The target was ferritin from Gammaproteobacteria.

Target sequence: MIQKEMIAHLNKQLNLELFSSNLYLQMSVWCNNNKLLEGCKFFKQQSNEEMNHMYRLFDYLNDSDSTPRIGAIDAPPEHFPSFKDIIQFSYDHEKMISKRIHKISHYATEIQDYRTFHFLKWYVSEQYEEERMFKSILDRIELINSDMHGLYFIDQSLKEIRKV

Starting binder sequence: GDDDITPAEAKAFRLFQLLMKAYLNGDDPDDDDIDDFGLNDDEKEAQRRLARQLRRIYRGFFSDDFDDFFDDQ

Predicted structure:
């Protein structure tokens, strides 16, 4: 049986994954409004991946005779200064999630909840890949002048980063 | 278009990103980088609105030091 405090931590993480899905979906809208059509597809796909992250927590709680709780989810920011700022925000957001996953994982060892510790291993690995992905896009943006032609080139390069 | 970010909102967003990066790295923010004495009244209001929105979003997911770090009240 998962301890009540751990159940609360996992439920907060479940709602954070839901927020992440909404955040990336809003970034997809921004990309489309700015004629970055591959960015639109990329962020829509990223939104779907965050839903899968949420369902993994949802299933774990149910399988552990615990109750998933869907909370109120705040609207994400709608306005961003540039595509670079969207990618930077995404990278920083994923680093915040990683920090929280690491804290929950540490807490699991403190209370000897090794089943939850083992379950969270998937998230630790997934977060490493998420951070690397956004960092690689940021590195490309830093190498290219971000005028209209450079932005189009970066947008087209997102085809190579798809996760399907 | 009419949905475009304003200059004040853009400056507020970039300050927030600077603070987020410092928080993530466990660094104190550089005073010169976060000095708001150069912000006009519109920029200060945009910063407060954005900070309130993002604090609301991230509150409860992270520790109380996150709220204190990003508090602009």
């Amino acid at each position: 049986m998962i301890q009540k405090e751990m159940i609360a931590h996992l439920n907060k993480q479940l709602n954070l994954e839901l927020f992440s899905s909404n955040l990336y979906l809003q970034m997809s809208v921004w990309c489309n409004n700015n004629k970055l059509l591959e960015g639109c597809k990329f962020f829509k796909q990223q939104s779907n991946e965050e839903m899968n992250h949420m369902y993994r927590l949802f299933d774990y709680l149910n399988d552990s005779d615990s109750t998933p709780r869907i909370g109120a989810i705040d609207a994400p920011p709608e306005h961003f200064p540039s595509f670079k700022d969207i990618i930077q925000f995404s990278y920083d957001h994923e680093k915040m999630i990683s920090k929280r996953i690491h804290k929950i994982s540490h807490y699991a060892t403190e209370i000897q909840d090794y089943r939850t510790f083992h379950f969270l291993k998937w998230y630790v690995s997934e977060q490493y890949e998420e951070e690397r992905m956004f960092k690689s896009i940021l590195d490309r943006i830093e190498l290219i002048n971000s005028d209209m032609h450079g932005l189009y080139f970066i947008d087209q390069s997102l085809k190579e980063i798809r996760k399907v | 278009g009419d949905d475009d970010i304003t200059p004040a909102e853009a400056k507020a967003f970039r300050l927030f990103q600077l603070l987020m990066k410092a928080y993530l790295n466990g660094d104190d923010p550089d005073d010169d980088d976060i000095d708001d004495f150069g912000l006009n009244d519109d920029e200060k209001e945009a910063q407060r609105r954005l900070a309130r929105q993002l604090r609301r979003i991230y509150r409860g997911f992270f520790s109380d030091d996150f709220d204190d770090f990003f508090d602009d009240q």

All structures and binding effects here were computed, not measured, and may be mistaken.

## Step 1: F61Y

The binder replacement F61Y was predicted to enhance affinity. In this loop, phenylalanine had rested against target N15 and L16, with a backbone hydrogen bond to target R100. Tyrosine lost that bond but kept the packing and also reached target F19, while binder M20, K21 and Y23 gained contacts. The added hydroxyl showed no hydrogen bond, so the benefit may have come from better overall seating. This became the working design.

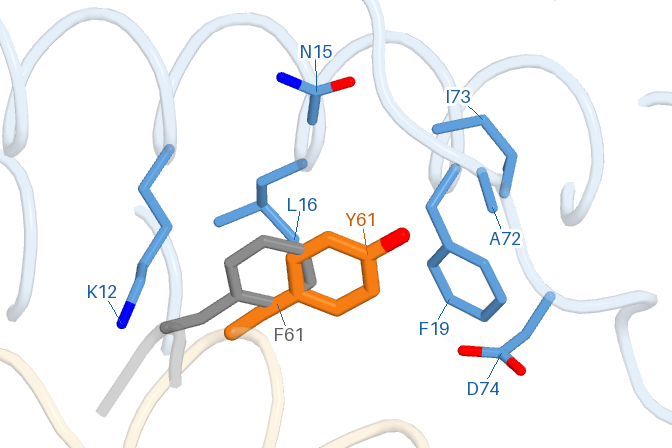
F61Y near target N15, L16 and F19, with the old side chain in gray, the new one in orange and target residues in blue. In every panel, a dashed line is a polar contact in that particular model; the text follows the consensus of the predictions, so the two can differ.

## Step 2: Y61M

The Y61M variant's predicted grip was looser than before. Methionine kept the contact with target L16 but exchanged target N15 and F19 for M96, I97 and R100. Binder Q17 and M20 also lost contact with target F89. A flexible chain may have positioned the loop less well than a flat ring. Tyrosine stayed.

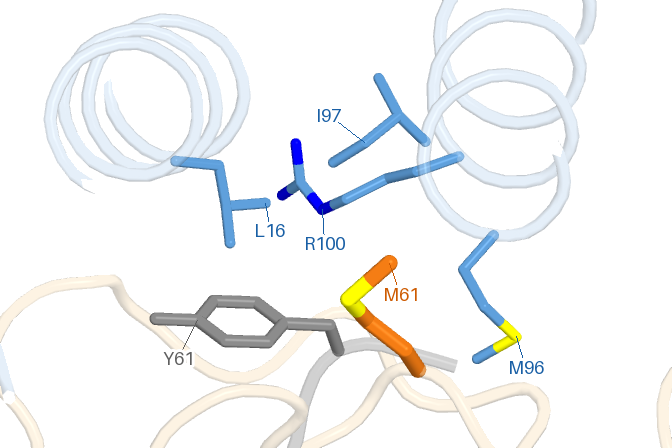
Y61M beside target L16, M96, I97 and R100, with the old binder laid onto the new pose.

## Step 3: I5M and Q53R

The binder bearing I5M and Q53R outperformed the working design in the predictions. At loop position 5, methionine lay against target H79, F80 and P81, as isoleucine had. In helix 3, glutamine's hydrogen bond to the backbone of target A75 gave way to an arginine that only grazed target P77. These contacts did not explain the gain, and neither replacement could be credited alone. Both were carried forward.

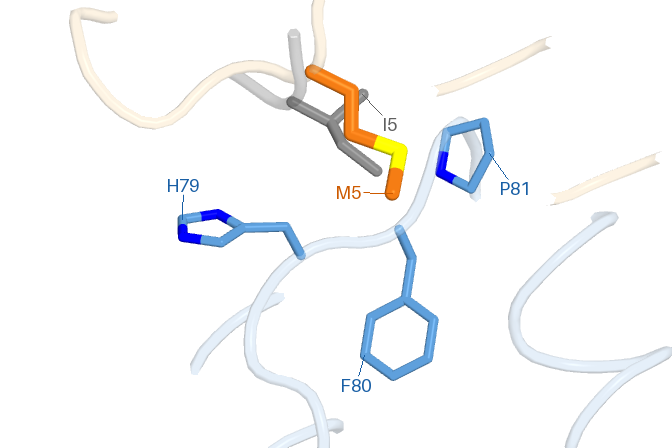
I5M beside target H79, F80 and P81.

## Step 4: Y61M

On the updated working design, Y61M was predicted to reduce affinity sharply. Tyrosine now touched target N15 and L16 and made a backbone hydrogen bond to target R100. Methionine preserved all but the N15 contact. The ring's broad surface probably mattered here, although so small a contact change hardly accounted for so large a drop. The replacement was discarded.

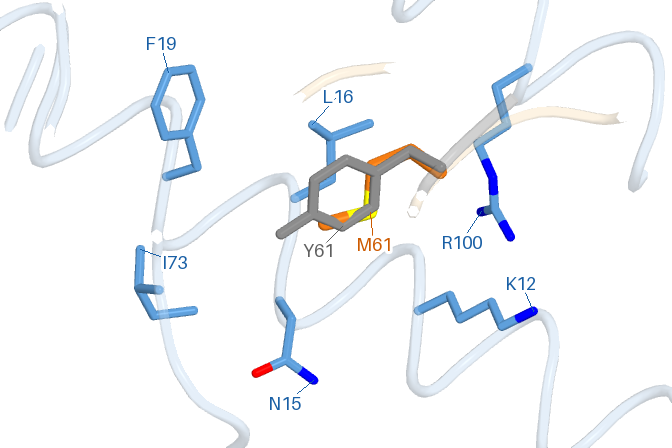
Y61M among target N15, L16, F19 and R100.

## Step 5: D2E

With D2E, the modelled grip was about as tight as before. Neither acid made a lasting target contact from this loop near the binder's N-terminus, so lengthening the side chain while keeping its charge presumably changed little. The working design kept D2.

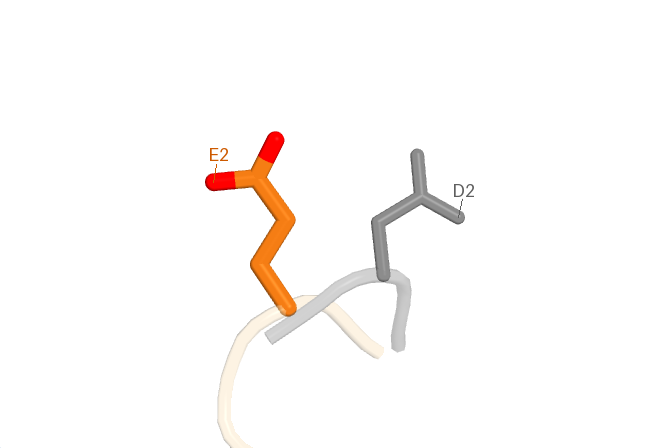
D2E, with no target residue close enough to be drawn.

## Step 6: N40T and Y61M

The binder carrying N40T and Y61M was predicted to fall far short of the working design. It could not be placed reliably on the target, leaving no new contacts to interpret. Binder loop residue N40 had lacked a stable target partner, and Y61M had already been unfavorable alone, which made methionine the likelier cause. Neither was kept.

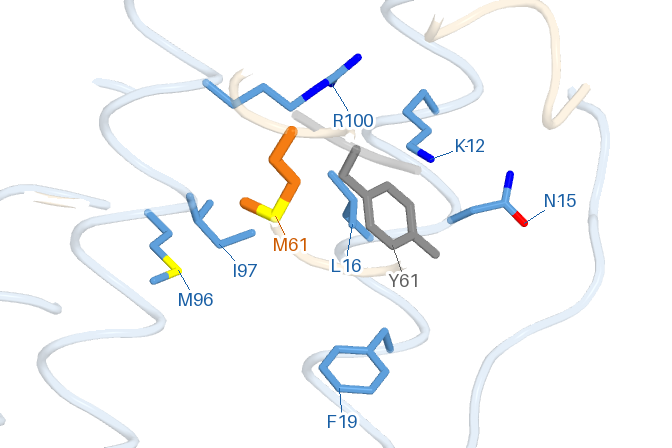
Y61M with target N15, L16, F19, M96 and R100.

## Step 7: F13N and M20Y

Together, F13N and M20Y were computed to be strongly affinity-reducing. In helix 1, F13 had covered target F80, P81 and F89, whereas the small, polar asparagine merely brushed target H79 and P81. At binder position 20, tyrosine kept contact with target D92 but traded target M96 for F89. The binder shifted, and its M5 and A10 lost contacts too. Removing a ring from a hydrophobic patch was a plausible cause, though the bulkier tyrosine may have contributed. Both were dropped.

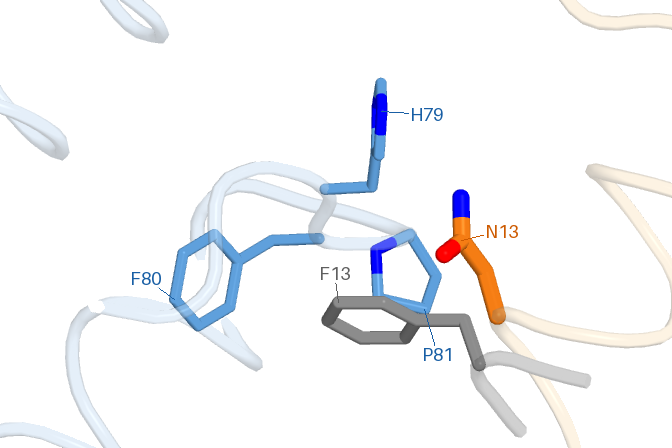
F13N near target H79, F80 and P81, with the old binder laid onto the new pose.

## Step 8: A10M, Y23I, L54Y and Y61F

The variant with A10M, Y23I, L54Y and Y61F had a much looser predicted grip. Binder M10 still met target P81, but I23 lost target K99, and Y54 lost target F89 while keeping P77. Binder F61 retained tyrosine's contacts and added target F19. The binder settled differently, and its F13 also left target F89. Poorer coverage of that aromatic residue may have been costly, but no single replacement could be blamed. The working design was unchanged.

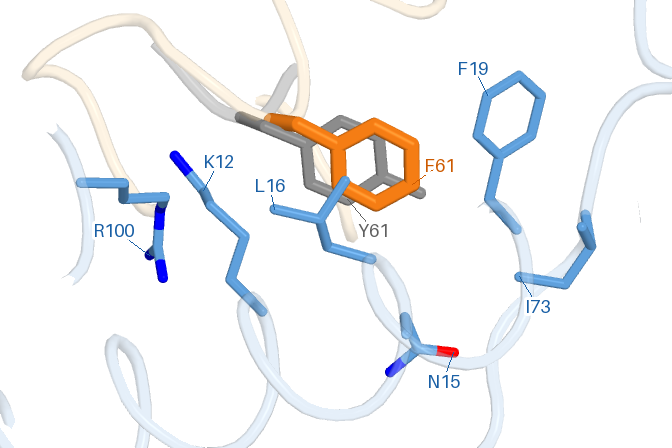
Y61F near target N15, L16, F19 and R100.

## Step 9: Q17I, Y23F, Q47L and I57A

The binder bearing Q17I, Y23F, Q47L and I57A was predicted to outperform the working design. In helix 1, Q17 had touched target Q88 and hydrogen-bonded to the backbone of target D85. Isoleucine gave up the bond but reached target F89 as well as Q88. Binder F23 lost tyrosine's contacts with target M96 and K99 in this model. In helix 3, position 47 still had no regular partner, and the smaller A57 still met target F19.

Elsewhere, binder M20 gained target F89, while binder Y61 left target N15 and L16 and lost its backbone bond to target R100. More nonpolar packing around target F89 may have outweighed those losses, although the replacements were not tested separately. All four were carried forward.

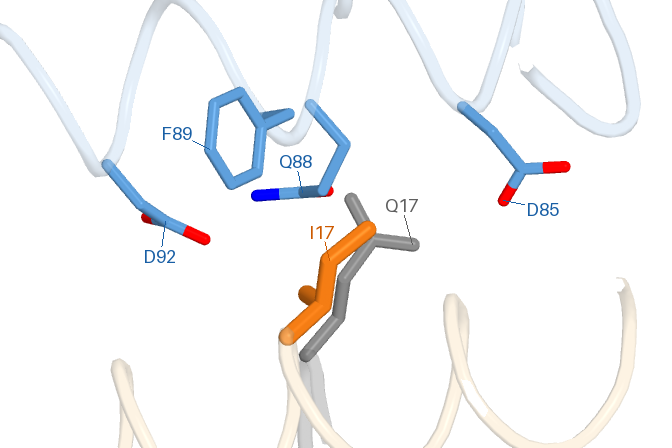
Q17I among target D85, Q88, F89 and D92.

## Step 10: F62L

F62L was predicted to lower affinity. Both side chains touched target M96 from a binder loop, but with leucine, binder M20 lost target M96, K21 lost target Q88, and R53 lost target P77. The larger ring may have helped support the surrounding interface. F62 stayed.

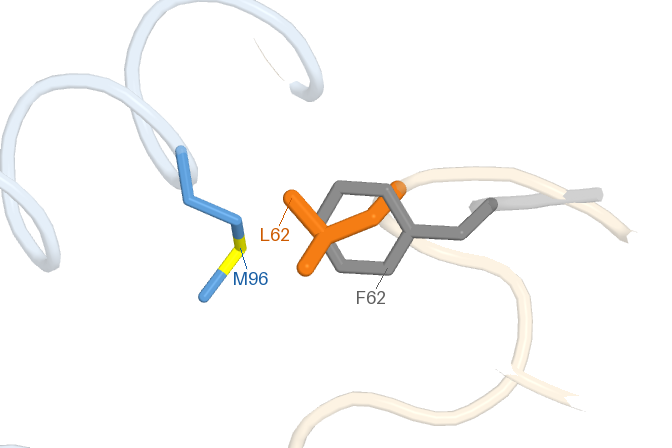
F62L beside target M96.

## Step 11: Y61P

The Y61P variant's computed grip was neither clearly tighter nor looser. Tyrosine had by now been leaning only on target R100, and proline met target H9 instead. Binder Y58 and R59 gained backbone hydrogen bonds to target R100 and K12, respectively, perhaps offsetting losses elsewhere. The ring may also have mattered less once it had left target N15 and L16, a reminder that a position's needs can change with the rest of the design. Y61 was retained.

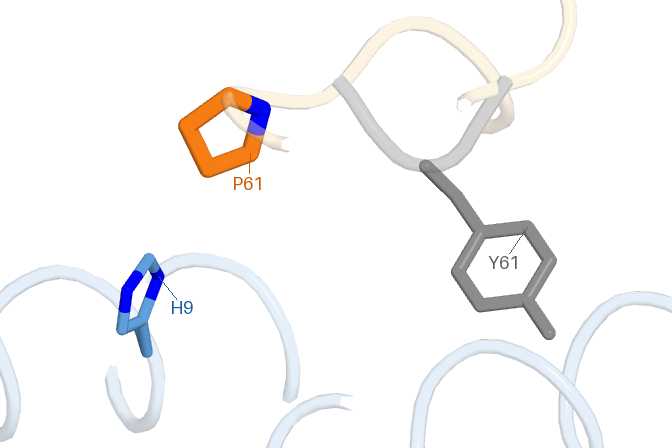
Y61P near target H9, with the old binder laid onto the new pose.

## Step 12: A10V

The binder with A10V surpassed the working design in predicted binding. Alanine and valine both sat against target P81 from helix 1. Valine's extra methyl groups may have fitted the nonpolar proline ring more fully, though no new partner appeared and binder R14 lost its own contact with that proline. V10 joined the working design.

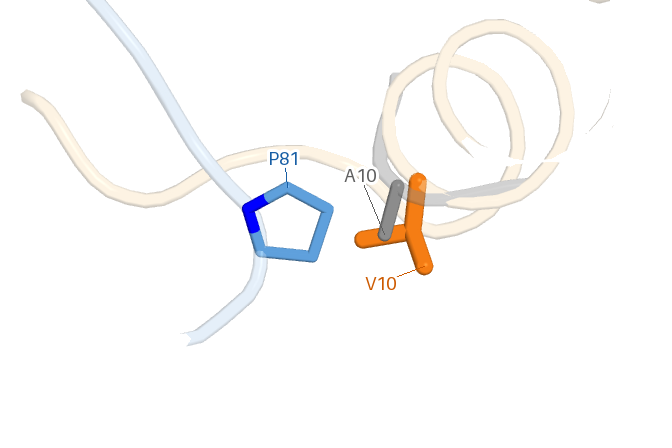
A10V beside target P81.

## Step 13: M20D, R52M, R53K and L54I

The combination of M20D, R52M, R53K and L54I was predicted to weaken affinity greatly. Binder M20 had nestled among target F89, D92, H93 and M96; aspartate lost that packing and put a negative charge close to the acidic D92. Binder R53 had come to lie along target A75 through E78, hydrogen-bonding to the P76 backbone and forming a salt bridge with E78. Lysine, also positive but lacking arginine's flat guanidinium group, maintained none of this.

Binder I54 only skimmed target P77 and F89, where leucine had packed, and M52 lost arginine's faint contact with target D74. The pose moved. Charge repulsion and lost packing probably both contributed, and none of the four was kept.

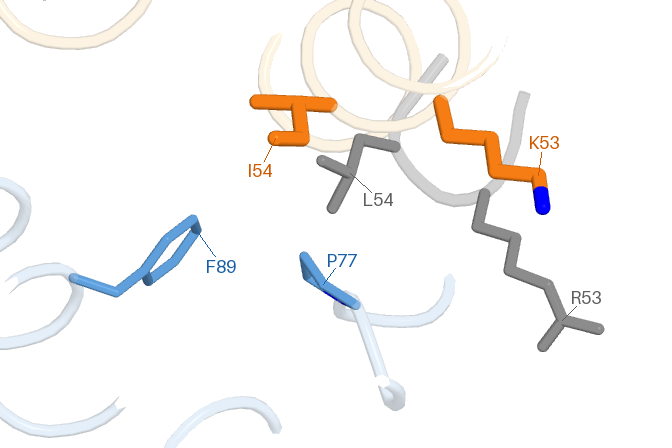
R53K and L54I near target P77 and F89, with the old binder laid onto the new pose.

## Step 14: K21R, L50T, R53Y and F62H

With K21R, L50T, R53Y and F62H, the expected grip was far looser, and no dependable bound arrangement emerged. Previously, binder K21 and R53 had formed salt bridges with target D92 and E78, L50 had rested on target P77, and F62 had lightly touched target M96. Losing the charge at position 53 and making two hydrophobic positions more polar could each have hurt. All four were discarded.

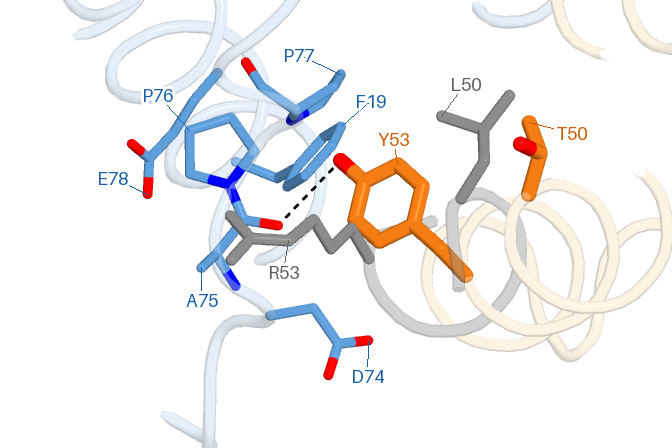
R53Y and L50T with target A75, P76, P77 and E78.

## Step 15: F23Y, D33S, R53Q and R55K

The binder bearing F23Y, D33S, R53Q and R55K underperformed the working design in the predictions. Binder Q53 kept the hydrogen bond to the target P76 backbone but lost arginine's packing and salt bridge. Binder F23 had by now settled against target M96 and K99, whereas tyrosine only grazed K99. Binder K55 lost a marginal contact with target D74, and position 33 in helix 2 had no persistent contact either way. The losses at positions 53 and 23 seemed the likeliest causes. The working design stood.

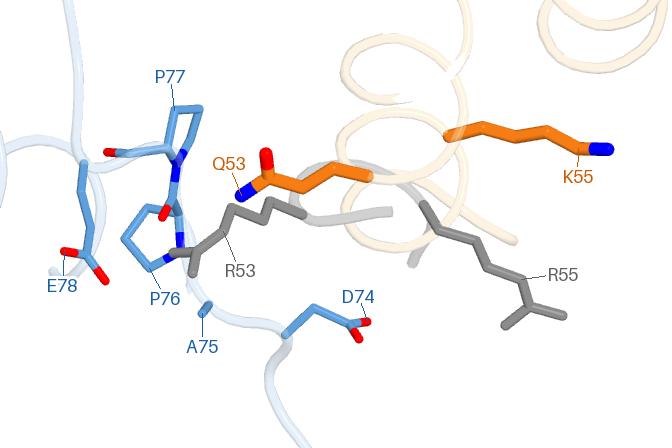
R53Q and R55K beside target D74 through E78.

## Step 16: M5R, R52Q, A57L and Y61L

M5R, R52Q, A57L and Y61L were together predicted to reduce affinity severely, and the variant's placement was too uncertain to read. Binder M5 had lain on target H79, F80 and P81, A57 on target F19, and Y61 on target M96 and R100, while R52 had scarcely reached target D74. A charge on the largely nonpolar patch at position 5 may have been unfavorable, but the causes could not be separated. None was adopted.

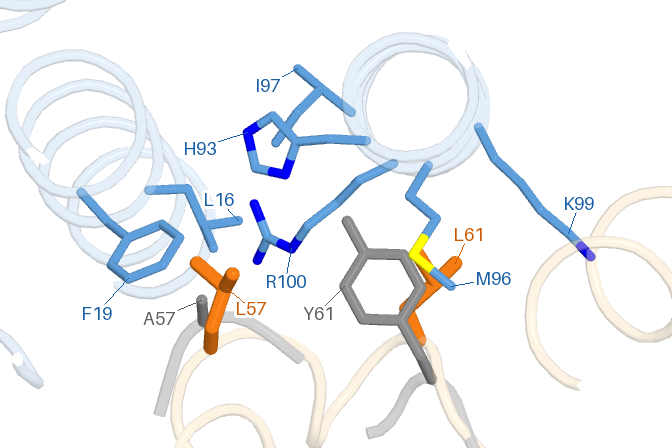
Y61L and A57L with target L16, F19, M96 and R100.

## The final design

The best design was the one from step 12, carrying I5M, A10V, Q17I, Y23F, Q47L, Q53R, I57A and F61Y. It was predicted to bind far better than the starting binder, with a confidently modelled interface.

Final binder sequence: GDDDMTPAEVKAFRLFILLMKAFLNGDDPDDDDIDDFGLNDDEKEALRRLARRLRRAYRGYFSDDFDDFFDDQ

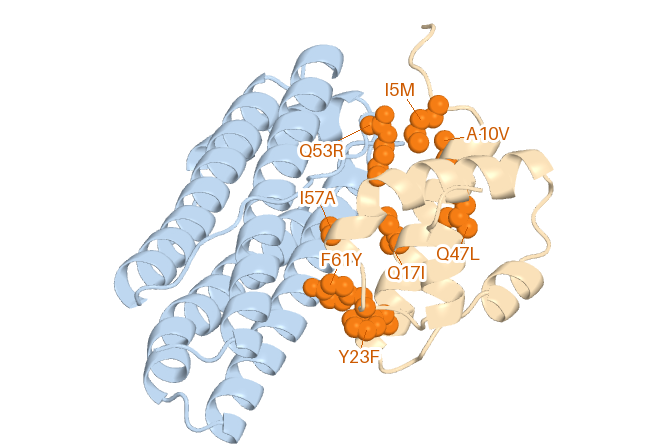
The final complex, with the target in pale blue, the binder in pale orange and side chains that differ from the start as orange spheres.

## What the target wanted

The predictions favored a hydrophobic binder face running from target F80 and P81 across F89 to M96. Binder M5, V10, F13, F16, I17, M20, F23 and L24 supplied it, while L50, L54 and A57 in helix 3 covered target P77 and F19, and Y58 hydrogen-bonded to target H93. Among these, only valine's advantage over alanine at position 10 was isolated.

The favored design also paired positive side chains with target acids: binder R14 with D85, K21 with D92, R53 with E78 and R56 with D74. In the loop after helix 3, the predictions preferred phenylalanine to leucine at 62, and tyrosine to phenylalanine or methionine at 61, although proline was tolerated there later.

The predictions argued against an acid at binder position 20, polar or charged side chains at 5 and 13, and giving up R53 or L54, though each of those warnings came from replacements made in combination.